# Reshaping a nanobody against an Asgard LysR family regulator

The starting design is a nanobody modelled against a LysR family transcriptional regulator from the Asgard group, possibly just one domain of that protein.

Target: MSSSDEVLAKVAPEWKLWLEYDGEYVFGPGAYAILKSIDEEGTITAGAAALDMSYRYAWGIVKDIEKKLGVRILETYRGGNVGGGGAKITPEGRKLMNLFAAAKNKLESATADFRNES

Starting nanobody: QVQLVESGGGLVQPGGSLRLSCAASGFTLIKGAVGWFRQDPGKEREFVAALSAYGITEAYADSVKGRFTISRDNAKNTLYLQMNNPKPEDTAVYYCARSNSENLALRPALYPYWGQGTQVTVSS

Predicted structure:
């Protein structure tokens, strides 16, 4: 087995996926990760920290999407006690996440013969 | 620099449960595809389960589907394999692996980073 055969065995098709609105980029893997992390952690601060991102960066991604689409994808609210408050994914945010994941799954299925079979 | 360390292996009875862990340092697990593989002596590594980056999609080998669950704790930078209802044929050394690709990777050749392995033995 030559070194060239070993190298070529590691070659596989790759692709990227994002969502657009009116030809503009609005949603990609980073947006998915941010929303999923916020959903799991319950706050923007904790969700961003889990991804090694600043609050400002994560919040900026969310606000940019909302501006481009004219809809809210995240709701924030205050708790009654000190340090209370949280964030919740809106139905629109959930729909974007689901669309992205479903499309990614289809692309993975379509490329499986070339990527995941030796 | 980059390390994956498996733990949680051992002896388990058929029908019981066991949870494997894979702690990562030197990179962030969530940003790449991750997987569990297993190996019998004298054989090639066999795919068990995988997640894409950010956990968007997942895949399981038919032999473990419905019994094993792959998951990731982002805060702890740790990958898990929950093994429910293990069978004697699940006896193997289990390896965790991490790819530079964001897309699901089911072939060992697509994984540059591997742990040292942890033995799982399912008693007969």
């Amino acid at each position: 087995m030559s070194s060239s055969d070993e190298v070529l065995a590691k070659v596989a098709p790759e692709w990227k996926l994002w969502l657009e609105y009116d030809g503009e980029y609005v949603f990609g893997p980073g947006a998915y990760a941010i929303l999923k992390s916020i959903d799991e952690e319950g706050t923007i601060t904790a969700g961003a920290a889990a991804l090694d991102m600043s609050y400002r960066y994560a919040w900026g991604i969310v606000k940019d999407i909302e501006k481009k689409l004219g809809v809210r994808i995240l709701e924030t609210y205050r708790g009654g006690n000190v340090g209370g408050g949280g964030a919740k994914i809106t139905p629109e945010g959930r729909k974007l996440m689901n669309l992205f994941a479903a499309a990614k799954n289809k692309l993975e299925s379509a490329t499986a013969d070339f990527r995941n079979e030796s | 620099q980059v390390q994956l360390v498996e733990s949680g292996g051992g002896l388990v009875q058929p029908g019981g449960s066991l949870r494997l862990s894979c702690a990562a340092s030197g990179f962030t697990l969530i940003k790449g595809a991750v997987g569990w593989f297993r190996q019998d002596p004298g054989k090639e590594r066999e795919f068990v389960a995988a997640l894409s980056a950010y956990g968007i999609t997942e895949a399981y080998a038919d032999s473990v589907k419905g019994r094993f669950t792959i998951s990731r704790d982002n805060a702890k930078n740790t990958l898990y394999l929950q093994m429910n209802n293990p069978k004697p044929e699940d006896t193997a050394v289990y390896y965790c692996a991490r790819s530079n690709s964001e897309n699901l990777a089911l072939r060992p050749a697509l994984y540059p980073y591997w742990g040292q392995g942890t033995q799982v033995t399912v008693s007969s």

Numbering is sequential along each chain, with no antibody scheme applied. The binder's CDR2 lies across a helical face of the target that includes Tyr32, Phe100 and Lys104. CDR3 reaches the target's loop around Glu14 and its C-terminal tail, while CDR1 touches target Leu51. All structures and binding outcomes here are computational estimates, and none has been measured.

Each mutant is compared with the template, the best design so far.

## 1. Ser52→Thr, Leu104→Ile and Leu106→Ile

In CDR2, Ser52 grazes target Lys104 and Glu108. In CDR3, Leu104 packs against target Glu108 and hydrogen-bonds through its backbone to Glu108 and Arg115, while Leu106 contacts target Asn116.

The mutant ranks far lower and is discarded. Thr52 packs more closely and Ile106 keeps the old contacts, but binder positions 57 and 104 both stop packing against Glu108. Three new β-branched side chains may be hard to accommodate together, though none can be singled out.

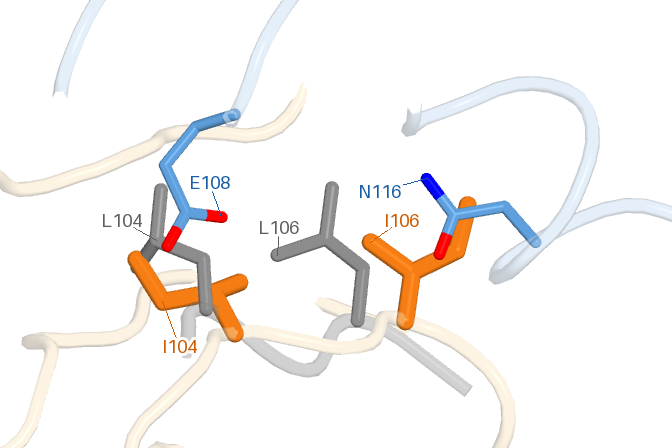
Leu104→Ile and Leu106→Ile beside target Glu108 and Asn116, with old side chains gray, new ones orange and target residues blue. In every panel, a dashed line is a polar contact in that particular model; the text goes by what most predictions agree on, which may be fewer bonds.

## 2. Leu104→Ile

Now only Leu104, the CDR3 residue against target Glu108 and Arg115, is replaced.

This mutant ranks higher and becomes the template. Ile104 retains both packing and a backbone bond to Glu108, but releases Arg115. Nearby, binder Leu106 trades its bond to target Asn116 for a backbone pairing with Ala112 and packing against Ala112 and Asp113. Branching close to the backbone may settle CDR3 into a better fit along the tail.

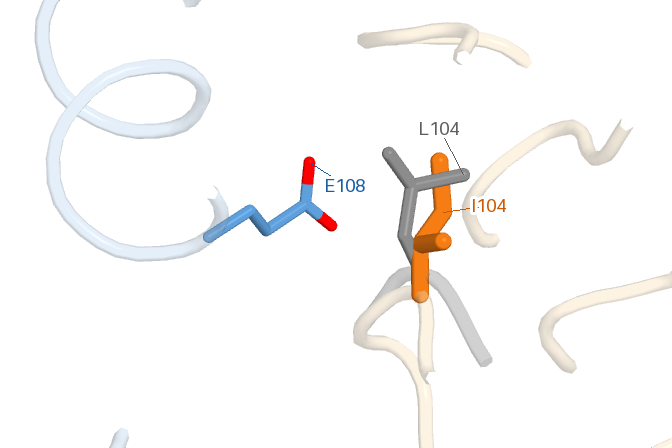
Leu104→Ile beside target Glu108.

## 3. Ile56→Thr

Ile56 in CDR2 nestles among target Pro29, Tyr32, Phe100, Ala101 and Lys104.

The substitution is computed to be strongly unfavorable, and the template stands. No reliable binding arrangement emerges. Threonine is smaller and more polar, which probably suits this largely hydrophobic patch poorly.

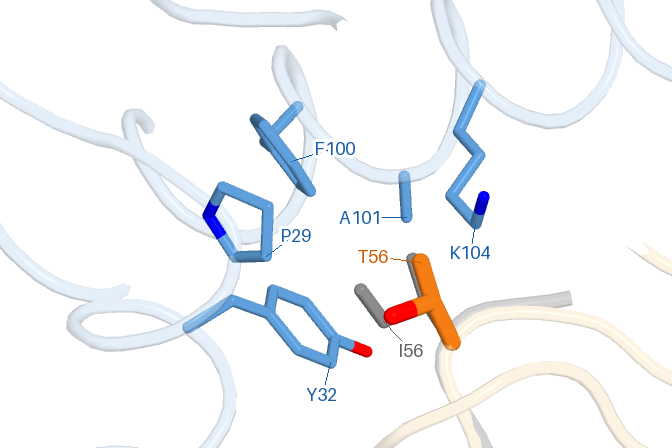
Ile56→Thr among target Pro29, Tyr32, Phe100, Ala101 and Lys104.

## 4. Glu58→Ser

Glu58 sits at the edge of CDR2, only brushing target Asn105.

Predicted binding is essentially unchanged, so the template is kept. Serine makes the same marginal contact, suggesting that the acid contributes little here.

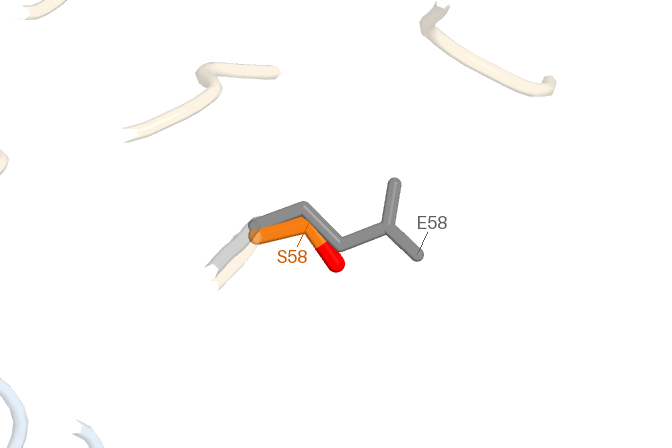
Glu58→Ser, with no target residue near enough to be drawn.

## 5. Gly32→Ser, Glu102→Lys and Ile104→Leu

Gly32 in CDR1 has no consistent target contact. In CDR3, Glu102 lies loosely by target Pro29, Lys104 and Glu108, and Ile104 rests against Glu108.

Together these are predicted to bind much more weakly, and they are dropped. The model cannot place the mutant with confidence. Restoring leucine undoes an earlier gain, but the starting design docked with that leucine, so the other substitutions probably contribute. Reversing a charge near target Lys104 is one possible cost, and losing glycine's flexibility is another.

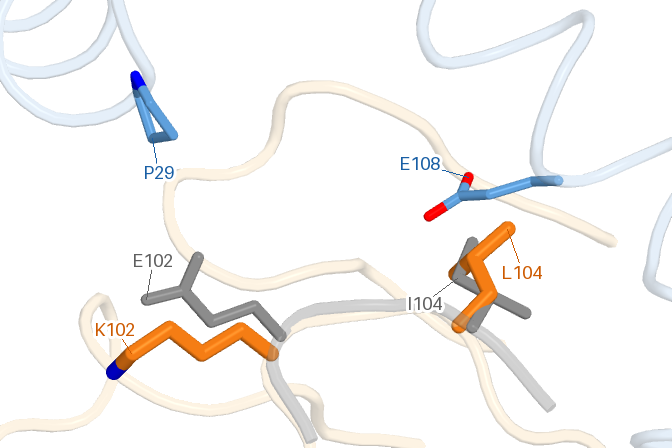
Ile104→Leu and Glu102→Lys near target Pro29 and Glu108.

## 6. Tyr54→Arg, Ile56→Thr and Thr57→Val

All three sit in CDR2. Tyr54 leans on target Ala33, and Ile56 occupies the patch around Tyr32 and Phe100. Thr57 packs against target Lys104 and Asn105 and hydrogen-bonds to Glu108.

The mutant falls far below the template in rank and is set aside, with no dependable docked structure. Valine lacks the hydroxyl for Glu108, but Ile56→Thr alone was already this disruptive, so we learn little about the other two substitutions.

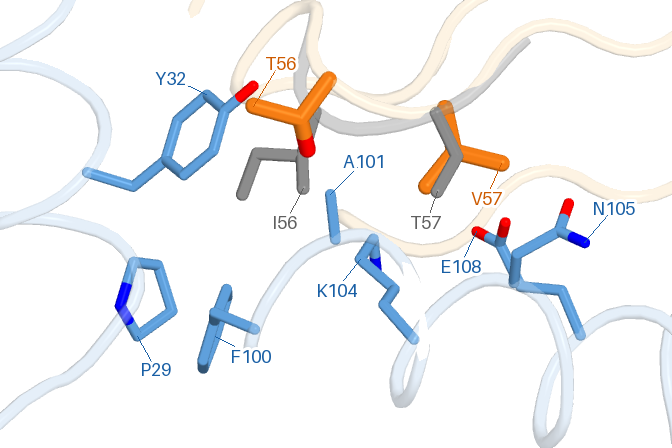
Ile56→Thr and Thr57→Val, laid onto the earlier design's pose, near target Tyr32, Phe100, Lys104 and Glu108.

## 7. Ala105→Lys

Ala105 in CDR3 makes only glancing contact with target Ala112.

Lysine is predicted to bind more tightly and is carried forward. It forms a salt bridge with target Glu14 and a hydrogen bond to the backbone of Pro13, although binder Arg107 loses a bond to the backbone of target Val11. The likely gain comes from a long, positive side chain reaching an acidic loop that alanine could not.

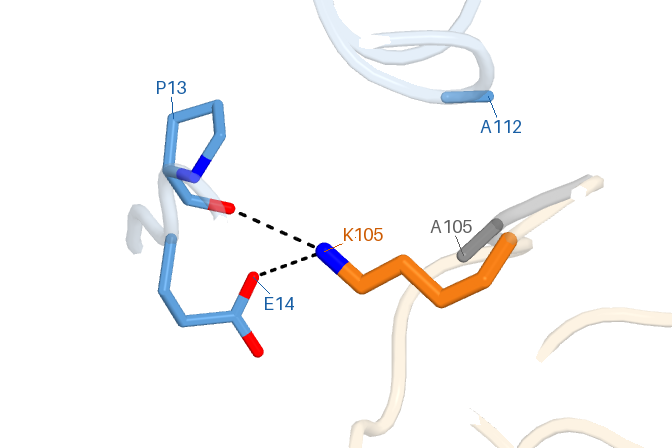
Ala105→Lys with target Pro13, Glu14 and Ala112.

## 8. Gly55→Asp, Glu58→Ser and Ala109→Asp

In CDR2, the backbone of Gly55 hydrogen-bonds to target Lys36, and Glu58 skims Asn105. Ala109 in CDR3 just reaches target Lys10.

The combination is computed to be favorable, and all three substitutions enter the template. The new side chains make only light contact, and the CDR2 backbone bonds to Lys36 disappear. Elsewhere, framework Asn74 gains a bond to the backbone of target Ala50, and binder Arg107 packs against target Asp113.

Both aspartates lie near target lysines, so charge complementarity may help, although neither forms a salt bridge. Glu58→Ser was neutral earlier, which points toward the aspartates without isolating either.

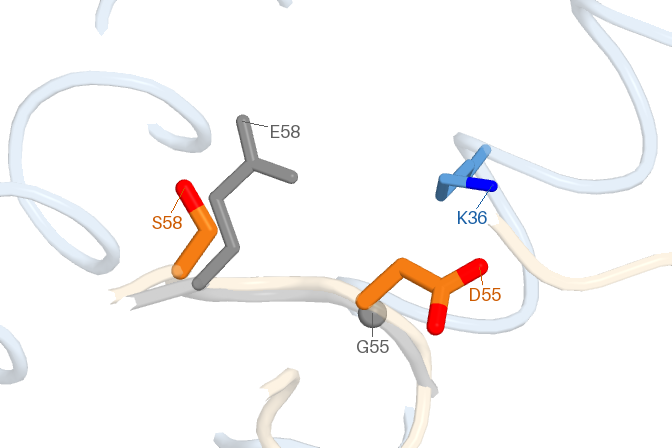
Gly55→Asp and Glu58→Ser, with target Lys36.

## 9. Thr57→Arg, Asn103→Tyr and Leu110→Glu

Thr57 supplies CDR2's hydrogen bond to target Glu108. In CDR3, Asn103 bonds to target Glu14, Lys104 and the backbone of Trp15, and packs against Trp15. Leu110 rests on target Ala12.

This mutant ranks far lower, yields no trustworthy complex and goes no further. Bulky residues replace two compact hydrogen-bonding ones, and a charge replaces a hydrophobic contact. Any of these could be responsible.

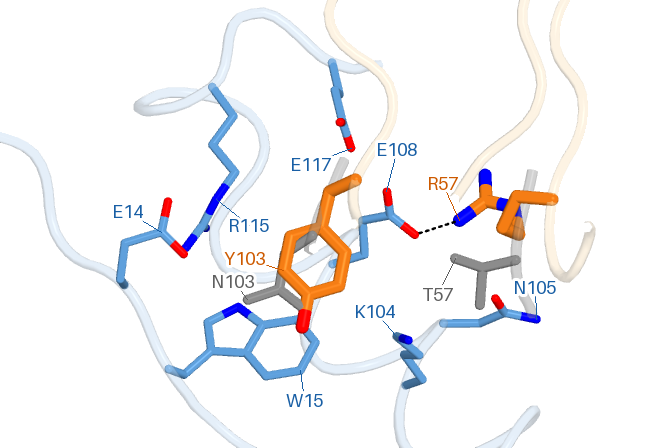
Thr57→Arg and Asn103→Tyr near target Glu14, Trp15, Lys104 and Glu108.

## 10. Asn103→Met

Here the only substitution is at Asn103, whose amide links target Glu14, Trp15 and Lys104.

Methionine is computed to be highly unfavorable, so asparagine stays. The new side chain packs against target Glu14, Trp15, Glu108 and Thr111, but the hydrogen bonds are gone. This polar site appears to need a compact donor and acceptor, and extra packing does not compensate. That would also fit the preceding tyrosine mutant.

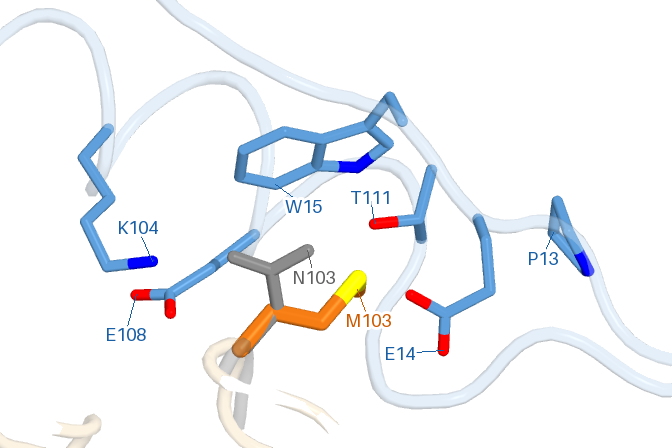
Asn103→Met among target Glu14, Trp15, Lys104, Glu108 and Thr111.

## 11. Arg107→Phe

Arg107 in CDR3 hydrogen-bonds to the backbones of target Ala9 and Phe114. It packs against Asp113 and Arg115, despite sharing the latter's positive charge.

The mutant is predicted to bind more weakly and is not kept. Phenylalanine packs along target Asp113, Phe114 and Arg115, and binder Asp109 gains a salt bridge to Arg115. The lost hydrogen bonds apparently matter more than this gain and the relief of charge repulsion.

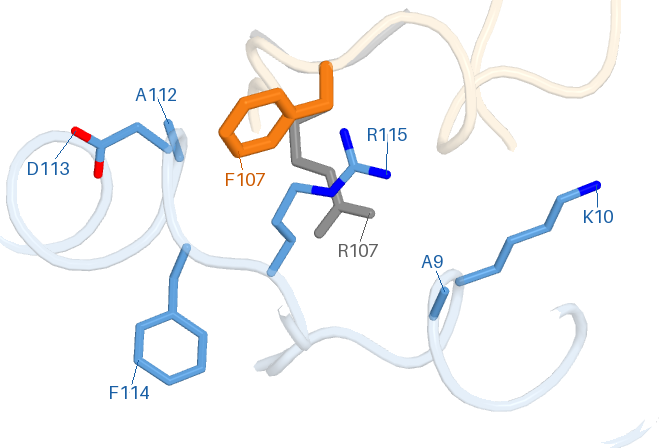
Arg107→Phe near target Ala9, Asp113, Phe114 and Arg115.

## 12. Ile56→Thr

This substitution returns on the current template, where Ile56 contacts target Tyr32, Phe100, Ala101 and Lys104.

It ranks lower, though less severely than before, and isoleucine remains. This time the mutant docks with threonine touching the same residues, while binder Arg107 loses its packing against target Asp113. The local contacts do not explain the drop, but a smaller side chain burying a hydroxyl plausibly does.

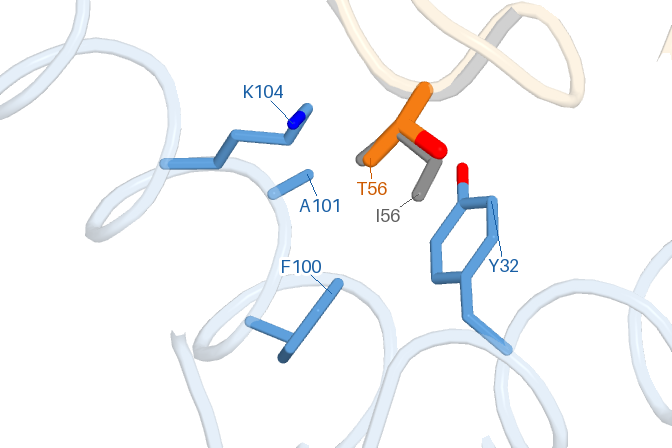
Ile56→Thr against target Tyr32, Phe100, Ala101 and Lys104.

## 13. Tyr54→Phe

The substitution removes the hydroxyl from Tyr54, the CDR2 residue lying against target Ala33.

The two designs rank about equally, and the template keeps tyrosine. Phenylalanine maintains the Ala33 contact and also reaches target Leu51. The hydroxyl seems dispensable, and the added contact brings no evident benefit.

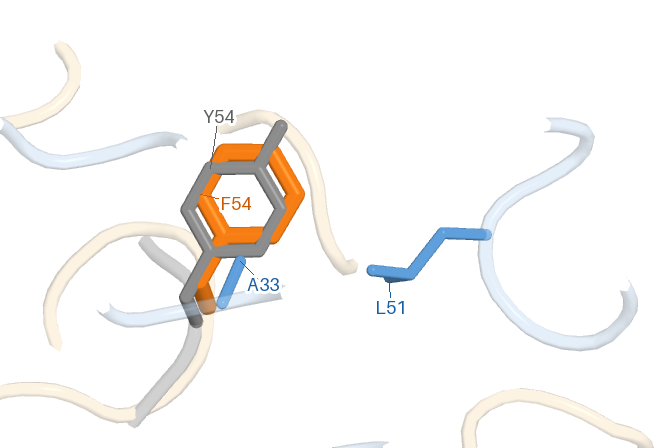
Tyr54→Phe beside target Ala33 and Leu51.

## 14. Arg107→Lys

Arg107, which bridges the target backbone at Ala9 and Phe114, is exchanged for another positive residue.

Lysine is computed to be unfavorable, leaving the template unchanged. It keeps the Phe114 bond but loses the Ala9 bond and the packing against Asp113 and Arg115. Taken with the phenylalanine result, this suggests that the site needs arginine's broad, flat hydrogen-bonding group, since neither charge nor bulk alone replaces it.

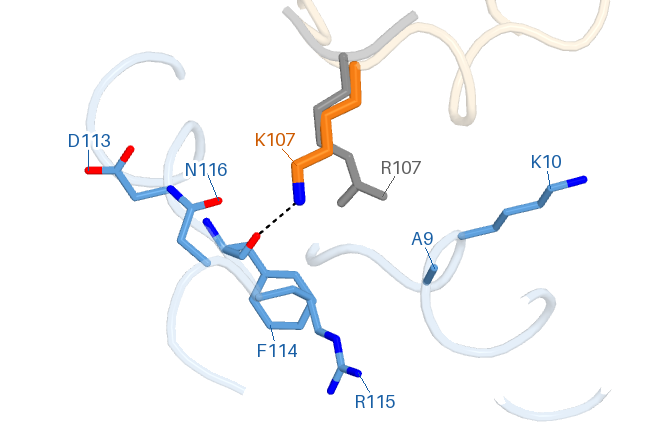
Arg107→Lys near target Ala9, Asp113, Phe114 and Arg115.

## 15. Leu106→Val, Arg107→Lys and Leu110→Glu

In CDR3, Leu106 pairs with the backbone of target Ala112 and packs against Ala112 and Asp113. Arg107 spans target Ala9 and Phe114, and Leu110 covers Ala12.

Weaker binding is predicted, and the mutant is rejected. Val106 and Glu110 only skim their target alanines, while Lys107 again holds just Phe114. CDR3 seems to loosen its grip, but Arg107→Lys ranked lower by itself, so the cost of the other two remains uncertain.

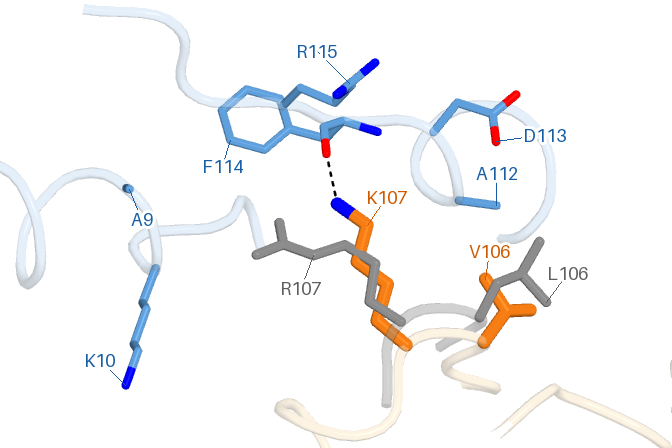
Arg107→Lys and Leu106→Val near target Ala9, Ala112, Asp113 and Phe114.

## What this target wants from a binder

The best design overall is mutant 8, which ranks far higher than the start and has a confidently predicted interface. It carries Gly55→Asp, Glu58→Ser, Leu104→Ile, Ala105→Lys and Ala109→Asp.

Final nanobody: QVQLVESGGGLVQPGGSLRLSCAASGFTLIKGAVGWFRQDPGKEREFVAALSAYDITSAYADSVKGRFTISRDNAKNTLYLQMNNPKPEDTAVYYCARSNSENIKLRPDLYPYWGQGTQVTVSS

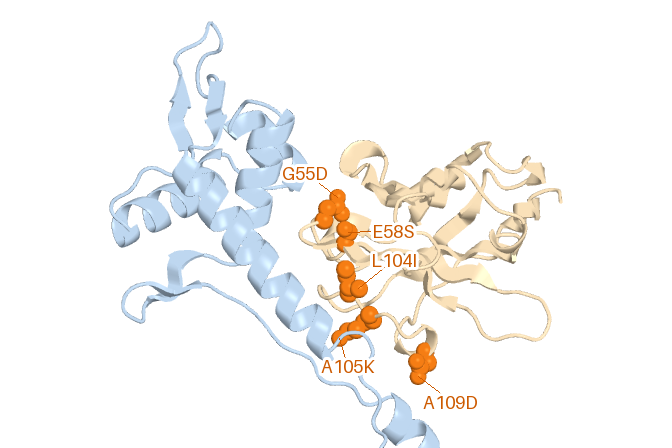
The final complex, with the target pale blue, the binder pale orange and side chains that differ from the start as orange spheres.

In CDR2, the predictions favor hydrophobic Ile56 against the target's Tyr32 and Phe100 patch, and accept either tyrosine or phenylalanine at binder position 54. Thr57 bonds to target Glu108, though it was never varied alone.

In CDR3, they favor Asn103 for the polar site formed by target Glu14, Trp15 and Lys104, with Ile104 against Glu108 and positive Lys105 reaching Glu14. Arg107 is preferred for linking the target backbone at Ala9 and Phe114. Leu106 and Leu110 provide packing, and peripheral Asp55 and Asp109 may complement target lysines, but the evidence for these comes only from combined substitutions.

The models argue against shrinking binder position 56 to a polar residue, exchanging the hydrogen bonds of Asn103 for bulk, or replacing Arg107 with a side chain that offers only its charge or only its packing.